The target is the Veg protein of Bacillota, or possibly one domain of it: MPDYNAIGEIKDSLEQCVGKKIKLKANGGRKKVIEKEGILENTYPSLFIIRVDESSFSQRFTFNYADVLTKTVELTLIDDKQWNLAAK

The starting binder is a 114-residue nanobody: DVQLQESGGGLVQAGGSLRLSCAASGSIRSMFAIGWWRQAPGKEREFVARISHRGIITLADSVKGRFTISIDSAENTLALQMNRLKPEDTAVYYCFALRPGLYWGQGTQVTVSS

In silico complex, binder last:
């Protein structure tokens, strides 16, 4: 598998989903699990940002695209039926 | 895990057409993106086409106007309609999906004879 092509595909695919609501599950390898709902806020050449809005503050989580490839972070789209039906 | 299975490859004369299909085990509607890459003999894999969750279609410049990408939600399949095929289109065509994680099919051979 051409891994650097895979990272480029992940980057390009996520760029097209900026603004979508997502569930983030990050596995730190030491049984540290983060499960949050947020928005794919921005993508940059080497990283992307998930914004999680809490009741009194906002958090931002930064990940590399390789983290998606290795499943260190798992991103799941939260159902947006309006968008799914329009796309299909 | 998502399983992807390509079909529809074969031998075709230049100027001809082929339609590739990719059957997915998971709902295509829930994926971040689904599409096609290809790899010609002795060359690096190259991007061909993608549909994102937002419905954005992206085609490589080399195939614009000749290839069309589409999804059949009822059959949960991705299709690539390839028209006006050229010998340069000869490659193994791979379906991919980003769901979480990136998944690839096994590939289907397309051979365009001049």
């Amino acid at each position: 598998m051409p891994d650097y092509n895979a990272i480029g595909e992940i980057k390009d695919s996520l760029e097209q989903c900026v603004g979508k609501k997502i569930k983030l599950k990050a596995n730190g390898g030491r049984k540290k699990v983060i499960e949050k709902e947020g928005i794919l806020e921005n993508t940059y050449p080497s990283l992307f940002i998930i914004r999680v809005d809490e009741s009194s503050f906002s958090q931002r989580f930064t990940f590399n695209y390789a983290d998606v490839l290795t499943k260190t972070v798992e991103l799941t789209l939260i159902d947006d039926k309006q968008w799914n039906l329009a796309a299909k | 895990d998502v399983q992807l299975q390509e079909s529809g490859g074969g031998l075709v004369q230049a100027g001809g057409s082929l339609r590739l299909s990719c059957a997915a085990s998971g709902s295509i509607r829930s994926m971040f993106a689904i599409g096609w890459w290809r790899q010609a003999p002795g060359k690096e894999r190259e991007f061909v086409a993608r549909i994102s969750h937002r419905g954005i279609i992206t085609l490589a410049d080399s195939v614009k106007g000749r290839f069309t990408i589409s999804i059949d939600s009822a059959e949960n399949t991705l299709a690539l309609q390839m028209n006006r095929l050229k010998p340069e289109d000869t490659a193994v065509y791979y379906c991919f999906a980003l769901r979480p994680g990136l998944y690839w099919g096994q590939g289907t051979q397309v051979t365009v004879s001049s």

The site spans helical target residues, including Glu9, Asp12, Leu14 and Gln16, strand residues such as Ile22 and Leu75 to Leu77, and the loop residue Lys71. The nanobody meets it with all three CDRs and part of its framework. Numbering is sequential along each chain, without an antibody scheme. All structures and binding outcomes here are computed, not measured. Mutations are always in the binder, and the residues they touch belong to the target.

The first variant is R29S, in CDR1, where the arginine only grazes the target's Asn84. Predicted binding goes up. Ser29 rests against the target's Gln82, and the binder's Ile34 now reaches Trp83. Removing a long, little-used side chain may let this part of the target settle closer. R29S is carried forward.

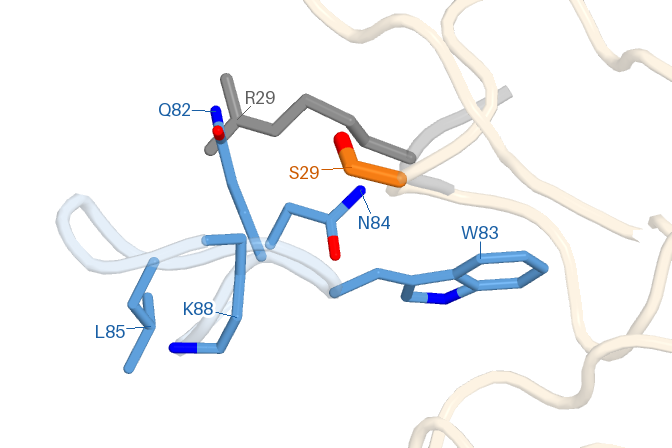
R29S near the target's Gln82, Trp83 and Asn84, with the old side chain gray, the new one orange and target residues blue. Only one of the repeated predictions is pictured each time, with dashes for its possible hydrogen bonds; the text follows the consensus of the predictions, so the two can differ.

H53I changes a CDR2 histidine that lies against the target's Lys20, Leu77 and Trp83 and hydrogen-bonds to the tryptophan. With H53I, modelled binding weakens. Isoleucine keeps these neighbors and adds Cys17, but it cannot make the hydrogen bond, which probably matters more than the added packing. The binder keeps His53.

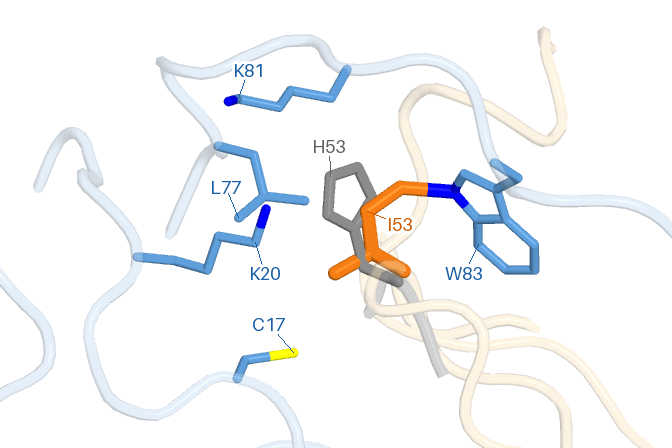
H53I among the target's Cys17, Lys20, Leu77 and Trp83.

R50K replaces the CDR2 arginine that forms salt bridges with the target's Glu9 and Asp12. The expected effect on affinity is severely detrimental, and the model finds no reliable way to place the binder. Lysine keeps the charge, but its single amino group is probably less able to span two carboxylates than a broad guanidinium. Arg50 stays.

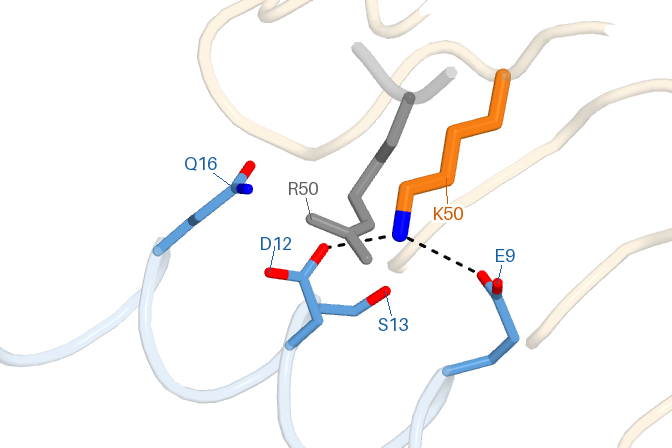
R50K beside the target's Glu9, Asp12 and Ser13.

The next variant pairs S52A with P100D. In CDR2, Ser52 touches and hydrogen-bonds to the target's Gln16, while Pro100 in CDR3 leans on Glu74. The result is predicted to be a much tighter binder than the running best. Ala52 still touches Gln16, and Asp100 forms a salt bridge with Lys71, despite lying near the like charge of Glu74. That bridge is a plausible source of the gain, although the two mutations cannot be credited separately. Both are carried forward.

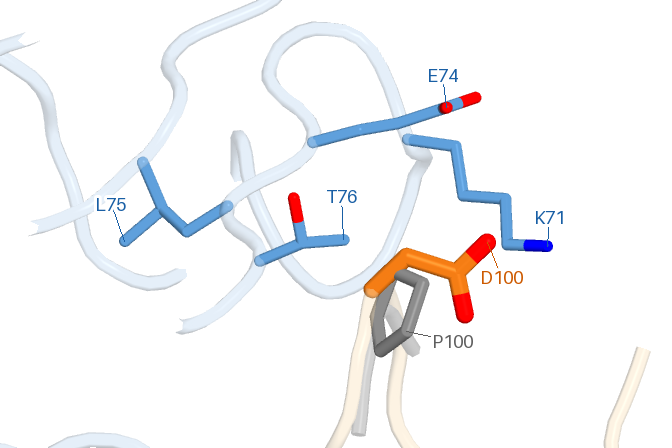
P100D near the target's Lys71 and Glu74.

G101Y puts a ring on a CDR3 glycine that only brushes the target's Val68 and Lys71. Predicted binding goes down. Tyr101 packs against Leu69 and Lys71, but the binder's Asp100 and Tyr103 both lose their polar bonds to that lysine. The bulk appears to displace better interactions than it supplies, and Gly101 is retained.

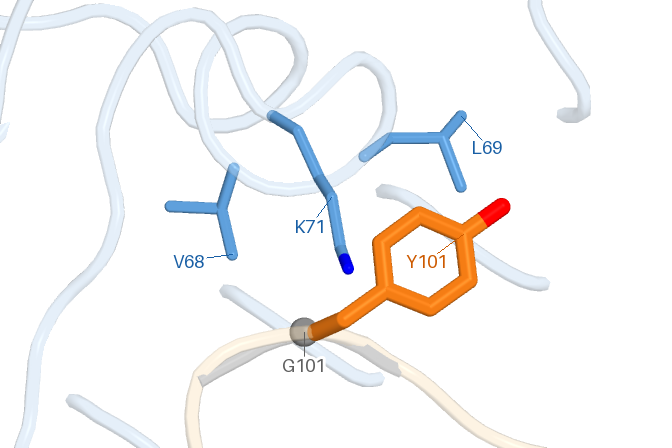
G101Y beside the target's Val68, Leu69 and Lys71.

R50W and F96N are tried together. Arg50 engages the target's Glu9, Asp12 and Ser13, and Phe96 in CDR3 lies against Glu9. With this pair, modelled binding weakens sharply, leaving no dependable pose. Tryptophan cannot form the salt bridges, and asparagine offers less packing surface than phenylalanine. Either loss could be responsible, and neither mutation is kept.

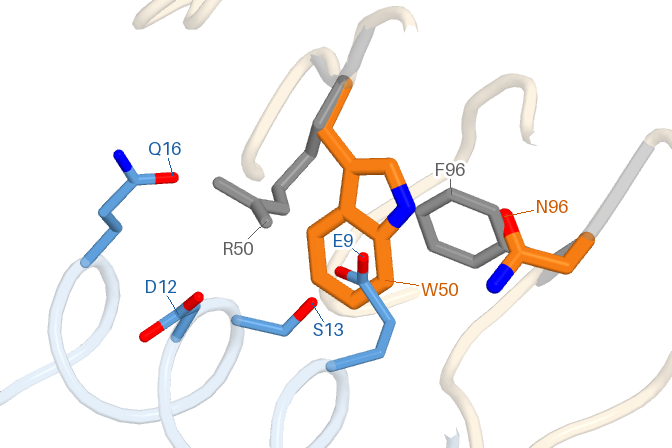
R50W and F96N near the target's Glu9, Asp12 and Ser13, with the variant laid onto the earlier design's pose.

F96R alone places a positive charge where the phenyl ring meets the target's Glu9. The predicted effect on affinity is strongly detrimental. Arg96 does form a salt bridge with Glu9, but the binder's Arg50 loses its own, and framework Trp37 loses its hydrogen bond to the same glutamate. The new arginine seems to compete for a group that already has partners. Phe96 stays.

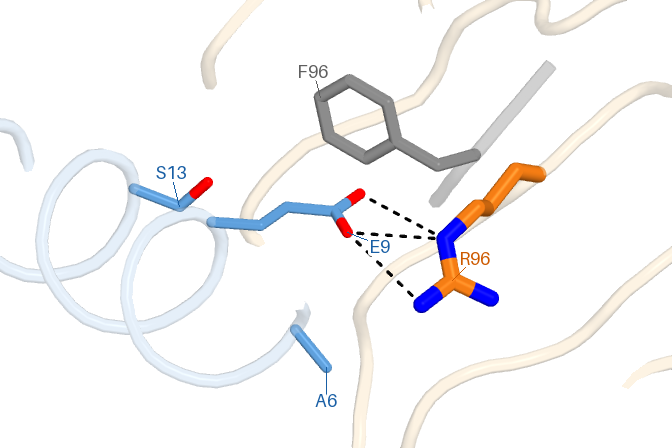
F96R beside the target's Ala6, Glu9 and Ser13.

Another variant combines I51Q and D100L. Ile51 in CDR2 rests on the target's Trp83, and Asp100 pairs with Lys71. It is expected to be a looser binder than the running best. Gln51 finds no lasting contact, while Leu100 makes a backbone hydrogen bond with Leu75. Lys71 loses its salt bridges to both position 100 and the binder's Asp1, a likely cost, though I51Q may contribute. The pair is set aside.

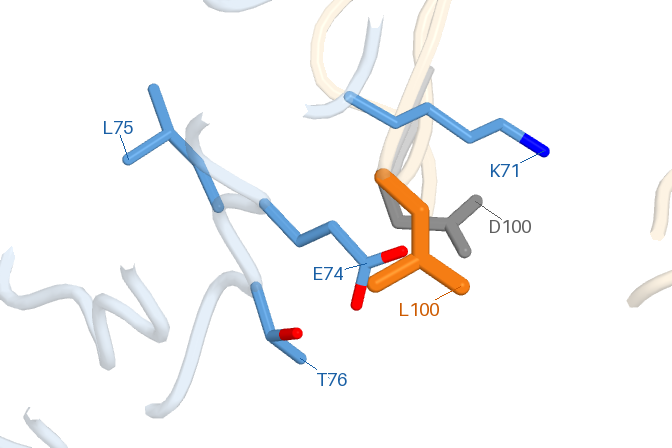
D100L near the target's Lys71, Glu74 and Leu75.

F32Y comes with G55L. Phe32 in CDR1 sits in a largely hydrophobic pocket formed by the target's Leu14, Cys17, Ile22, Leu75, Thr76 and Leu77, whereas Gly55 in CDR2 just skims Asn84 and Leu85. Predicted binding falls steeply, and no convincing complex emerges. A hydroxyl in the pocket or a bulky replacement for the loop glycine could each be at fault. Both are dropped.

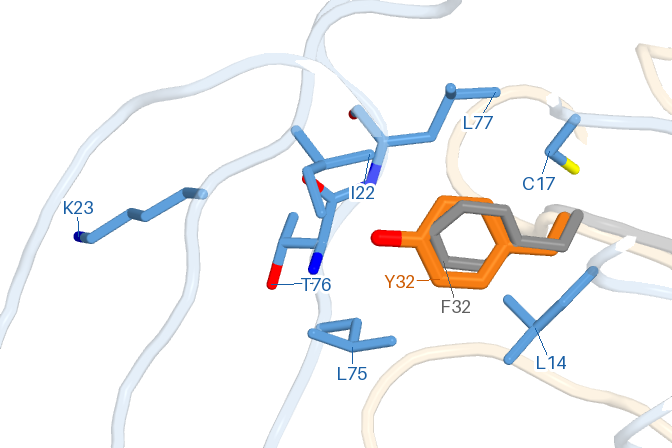
F32Y among the target's Leu14, Cys17, Ile22, Leu75 and Leu77.

I34V shortens a CDR1 side chain that touches the target's Trp83. With I34V, modelled binding holds steady. Valine makes no persistent target contact, which suggests that the isoleucine's contact is worth little. The running best is unchanged.

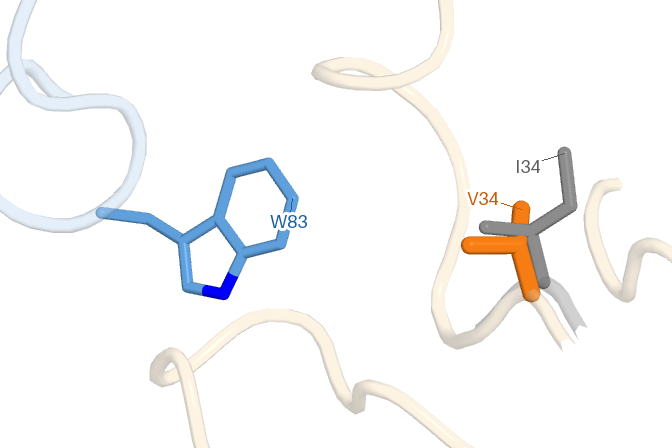
I34V near the target's Trp83.

I28L and L98G alter two loops at once. Ile28 in CDR1 lies on the target's Trp83, and Leu98 in CDR3 covers Ile10 and Leu14. The expected effect on affinity is very detrimental, with no trustworthy pose. Glycine would leave a hydrophobic helix face uncovered and loosen CDR3, but a share for I28L cannot be excluded. Neither is adopted.

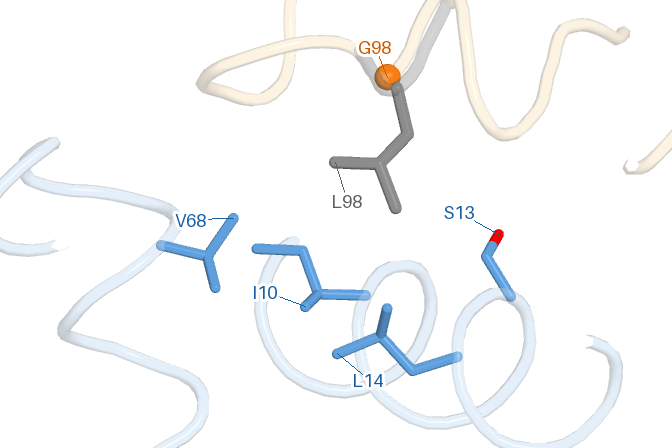
L98G beside the target's Ile10, Ser13 and Leu14.

S30G is paired with A52K. Ser30 in CDR1 has only a glancing contact with the target's Leu77, and Ala52 sits against Gln16. This variant is predicted to bind far more loosely than the running best. Gly30 gains a backbone hydrogen bond with Leu77 and Lys52 still touches Gln16, but the binder's Arg50 loses its packing on Asp12 and its hydrogen bond to Ser13. A long cation may disturb the nearby arginine, although S30G is not tested separately. Both are discarded.

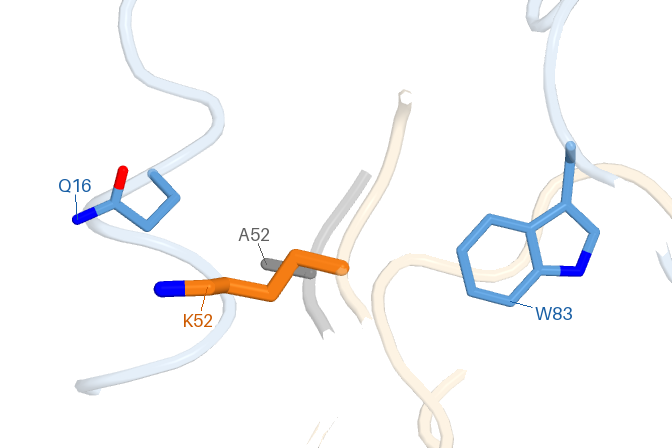
A52K near the target's Gln16 and Trp83.

I34V returns, now with R54G. Ile34 touches the target's Trp83, and Arg54 in CDR2 lies against Lys20, bringing two positive charges together. Predicted binding goes up. Val34 touches Trp83 in this model, and Gly54 only grazes Lys20 and Trp83. Because I34V alone is neutral, the gain most likely comes from R54G, presumably through relief of the repulsion. Both are carried forward.

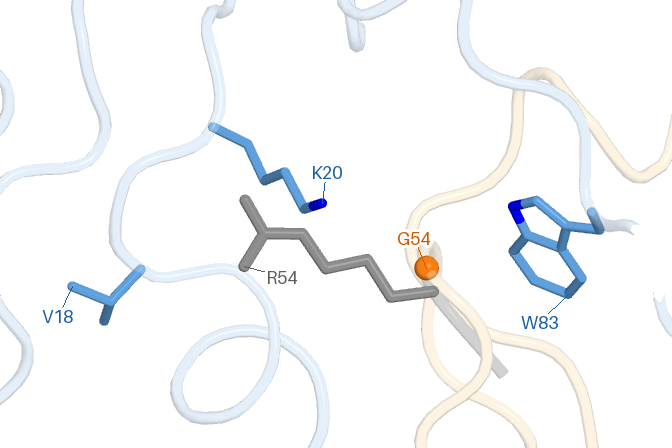
R54G near the target's Val18, Lys20 and Trp83.

F32Y is now made alone, on the ring that fills the pocket between the target's Leu14, Ile22 and Leu75. With F32Y, modelled binding weakens greatly. Tyr32 keeps most of the packing and even hydrogen-bonds to the backbone of Leu75 and Thr76, while the binder's Ala33 and Arg50 lose their packing on Ser13. The new bonds probably fail to repay the cost of burying a polar group and shifting the fit. Phe32 stays.

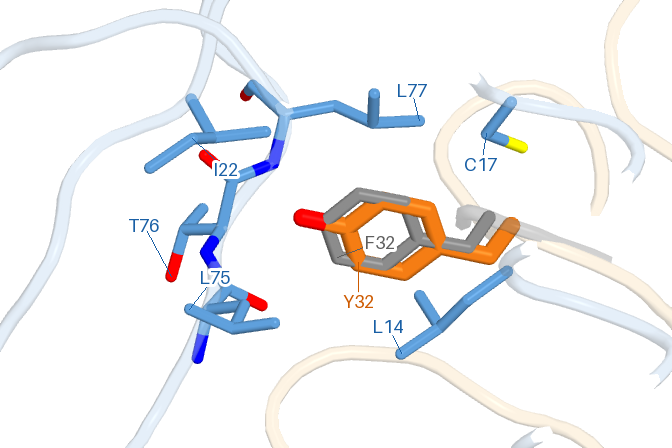
F32Y among the target's Leu14, Ile22, Leu75, Thr76 and Leu77.

I51N makes a polar residue of the isoleucine lying on the target's Trp83 and Leu85. No effect on affinity is expected. Asn51 has no stable target contact, so this packing appears dispensable. The running best keeps Ile51.

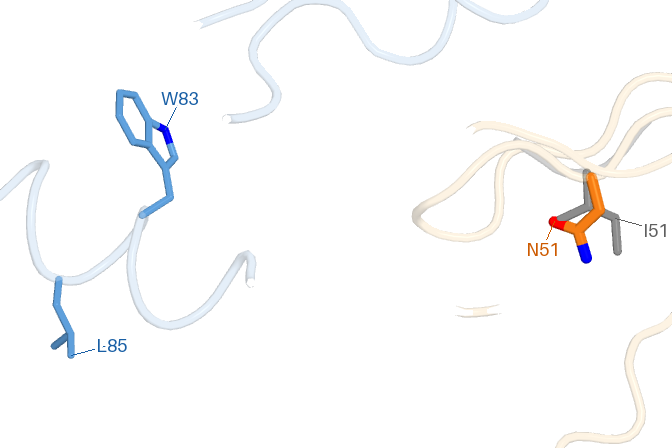
I51N near the target's Trp83 and Leu85.

F32Q exchanges the ring enclosed by the target's Leu14, Cys17, Ile22 and Leu75 to Leu77 for a flexible amide. The result is predicted to be a far looser binder than the running best, and it cannot be placed with confidence. As with tyrosine, the pocket seems to resist polarity, and glutamine also fills less of it. The mutation is dropped.

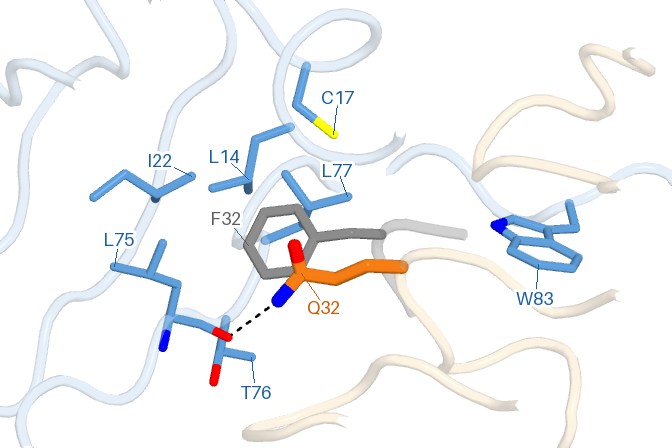
F32Q among the target's Leu14, Cys17, Ile22, Leu75 and Leu77.

M31L accompanies L102Y. Met31 in CDR1 lightly brushes the target's Leu77 and Trp83, and Leu102 in CDR3 rests on Ala6 and Ile10. Predicted binding drops sharply. Leu31 packs against Trp83 and Tyr102 extends to Glu9 and Leu69, but the binder's Trp37 loses its hydrogen bond to Glu9, and its Ile28 and Ala33 lose contacts too. The larger ring may crowd the helix, though the two effects cannot be separated. Neither mutation is kept.

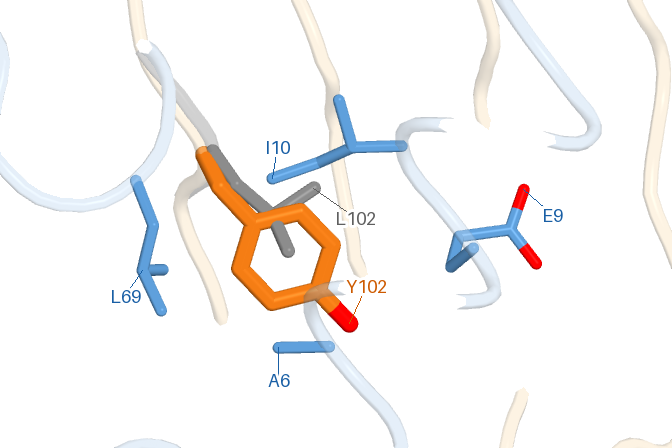
L102Y beside the target's Ala6, Glu9, Ile10 and Leu69.

A52S and D100G change the alanine against the target's Gln16 and the aspartate paired with Lys71. With these two, modelled binding weakens. Ser52 regains its hydrogen bond to Gln16 and Gly100 bonds to the backbone of Leu75, but the salt bridge is gone. This again suggests a role for Asp100 without isolating it. The running best stands.

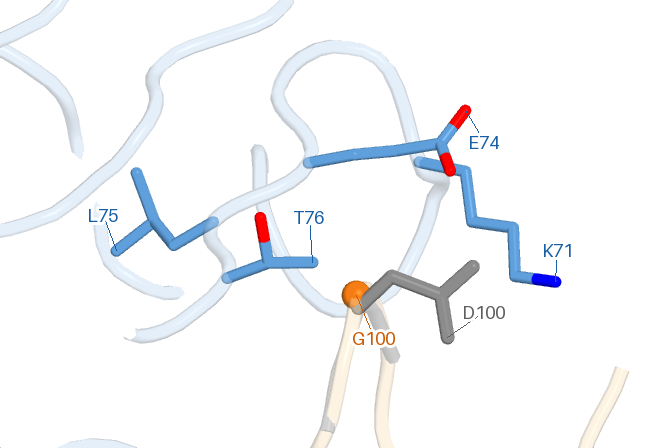
D100G near the target's Lys71, Glu74 and Leu75.

The best design overall carries R29S, I34V, S52A, R54G and P100D. It has a confidently modelled interface and is predicted to bind far better than the starting nanobody: DVQLQESGGGLVQAGGSLRLSCAASGSISSMFAVGWWRQAPGKEREFVARIAHGGIITLADSVKGRFTISIDSAENTLALQMNRLKPEDTAVYYCFALRDGLYWGQGTQVTVSS

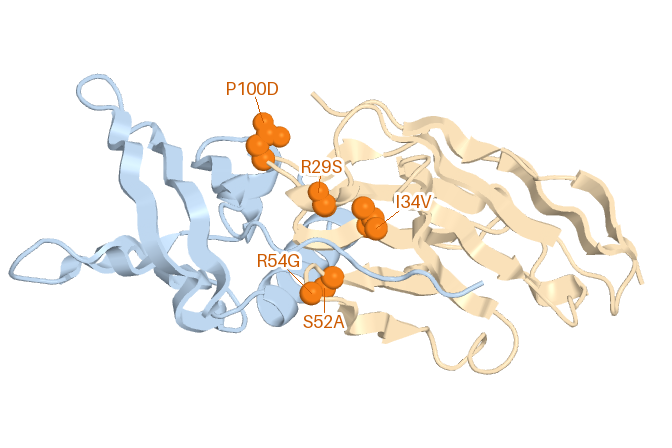
The final complex, with the target pale blue, the binder pale orange and side chains that differ from the start as orange spheres.

The predictions favor a binder with two firm anchors: a phenylalanine at position 32, in the target's pocket around Leu14, Ile22 and Leu75, and an arginine at 50, spanning Glu9 and Asp12. Even the conservative replacements, tyrosine and lysine, fare badly. Around these anchors, the models prefer the binder's Phe96 against Glu9 and its His53 hydrogen-bonded to Trp83. With less certainty, since they change only in pairs, they favor leucines at 98 and 102 over the target's Ile10, a small residue at 52 and an aspartate at 100 facing Lys71.

At the rim, small side chains do better than arginine at binder positions 29 and 54, while 34 and 51 tolerate the changes tried singly. The predictions argue against polar groups in the pocket, an extra cation competing for the target's Glu9, a positive charge beside its Lys20, and bulk at binder position 101. A new contact is a poor trade in these models when it disrupts the bonds already made to the target's Glu9 or Lys71.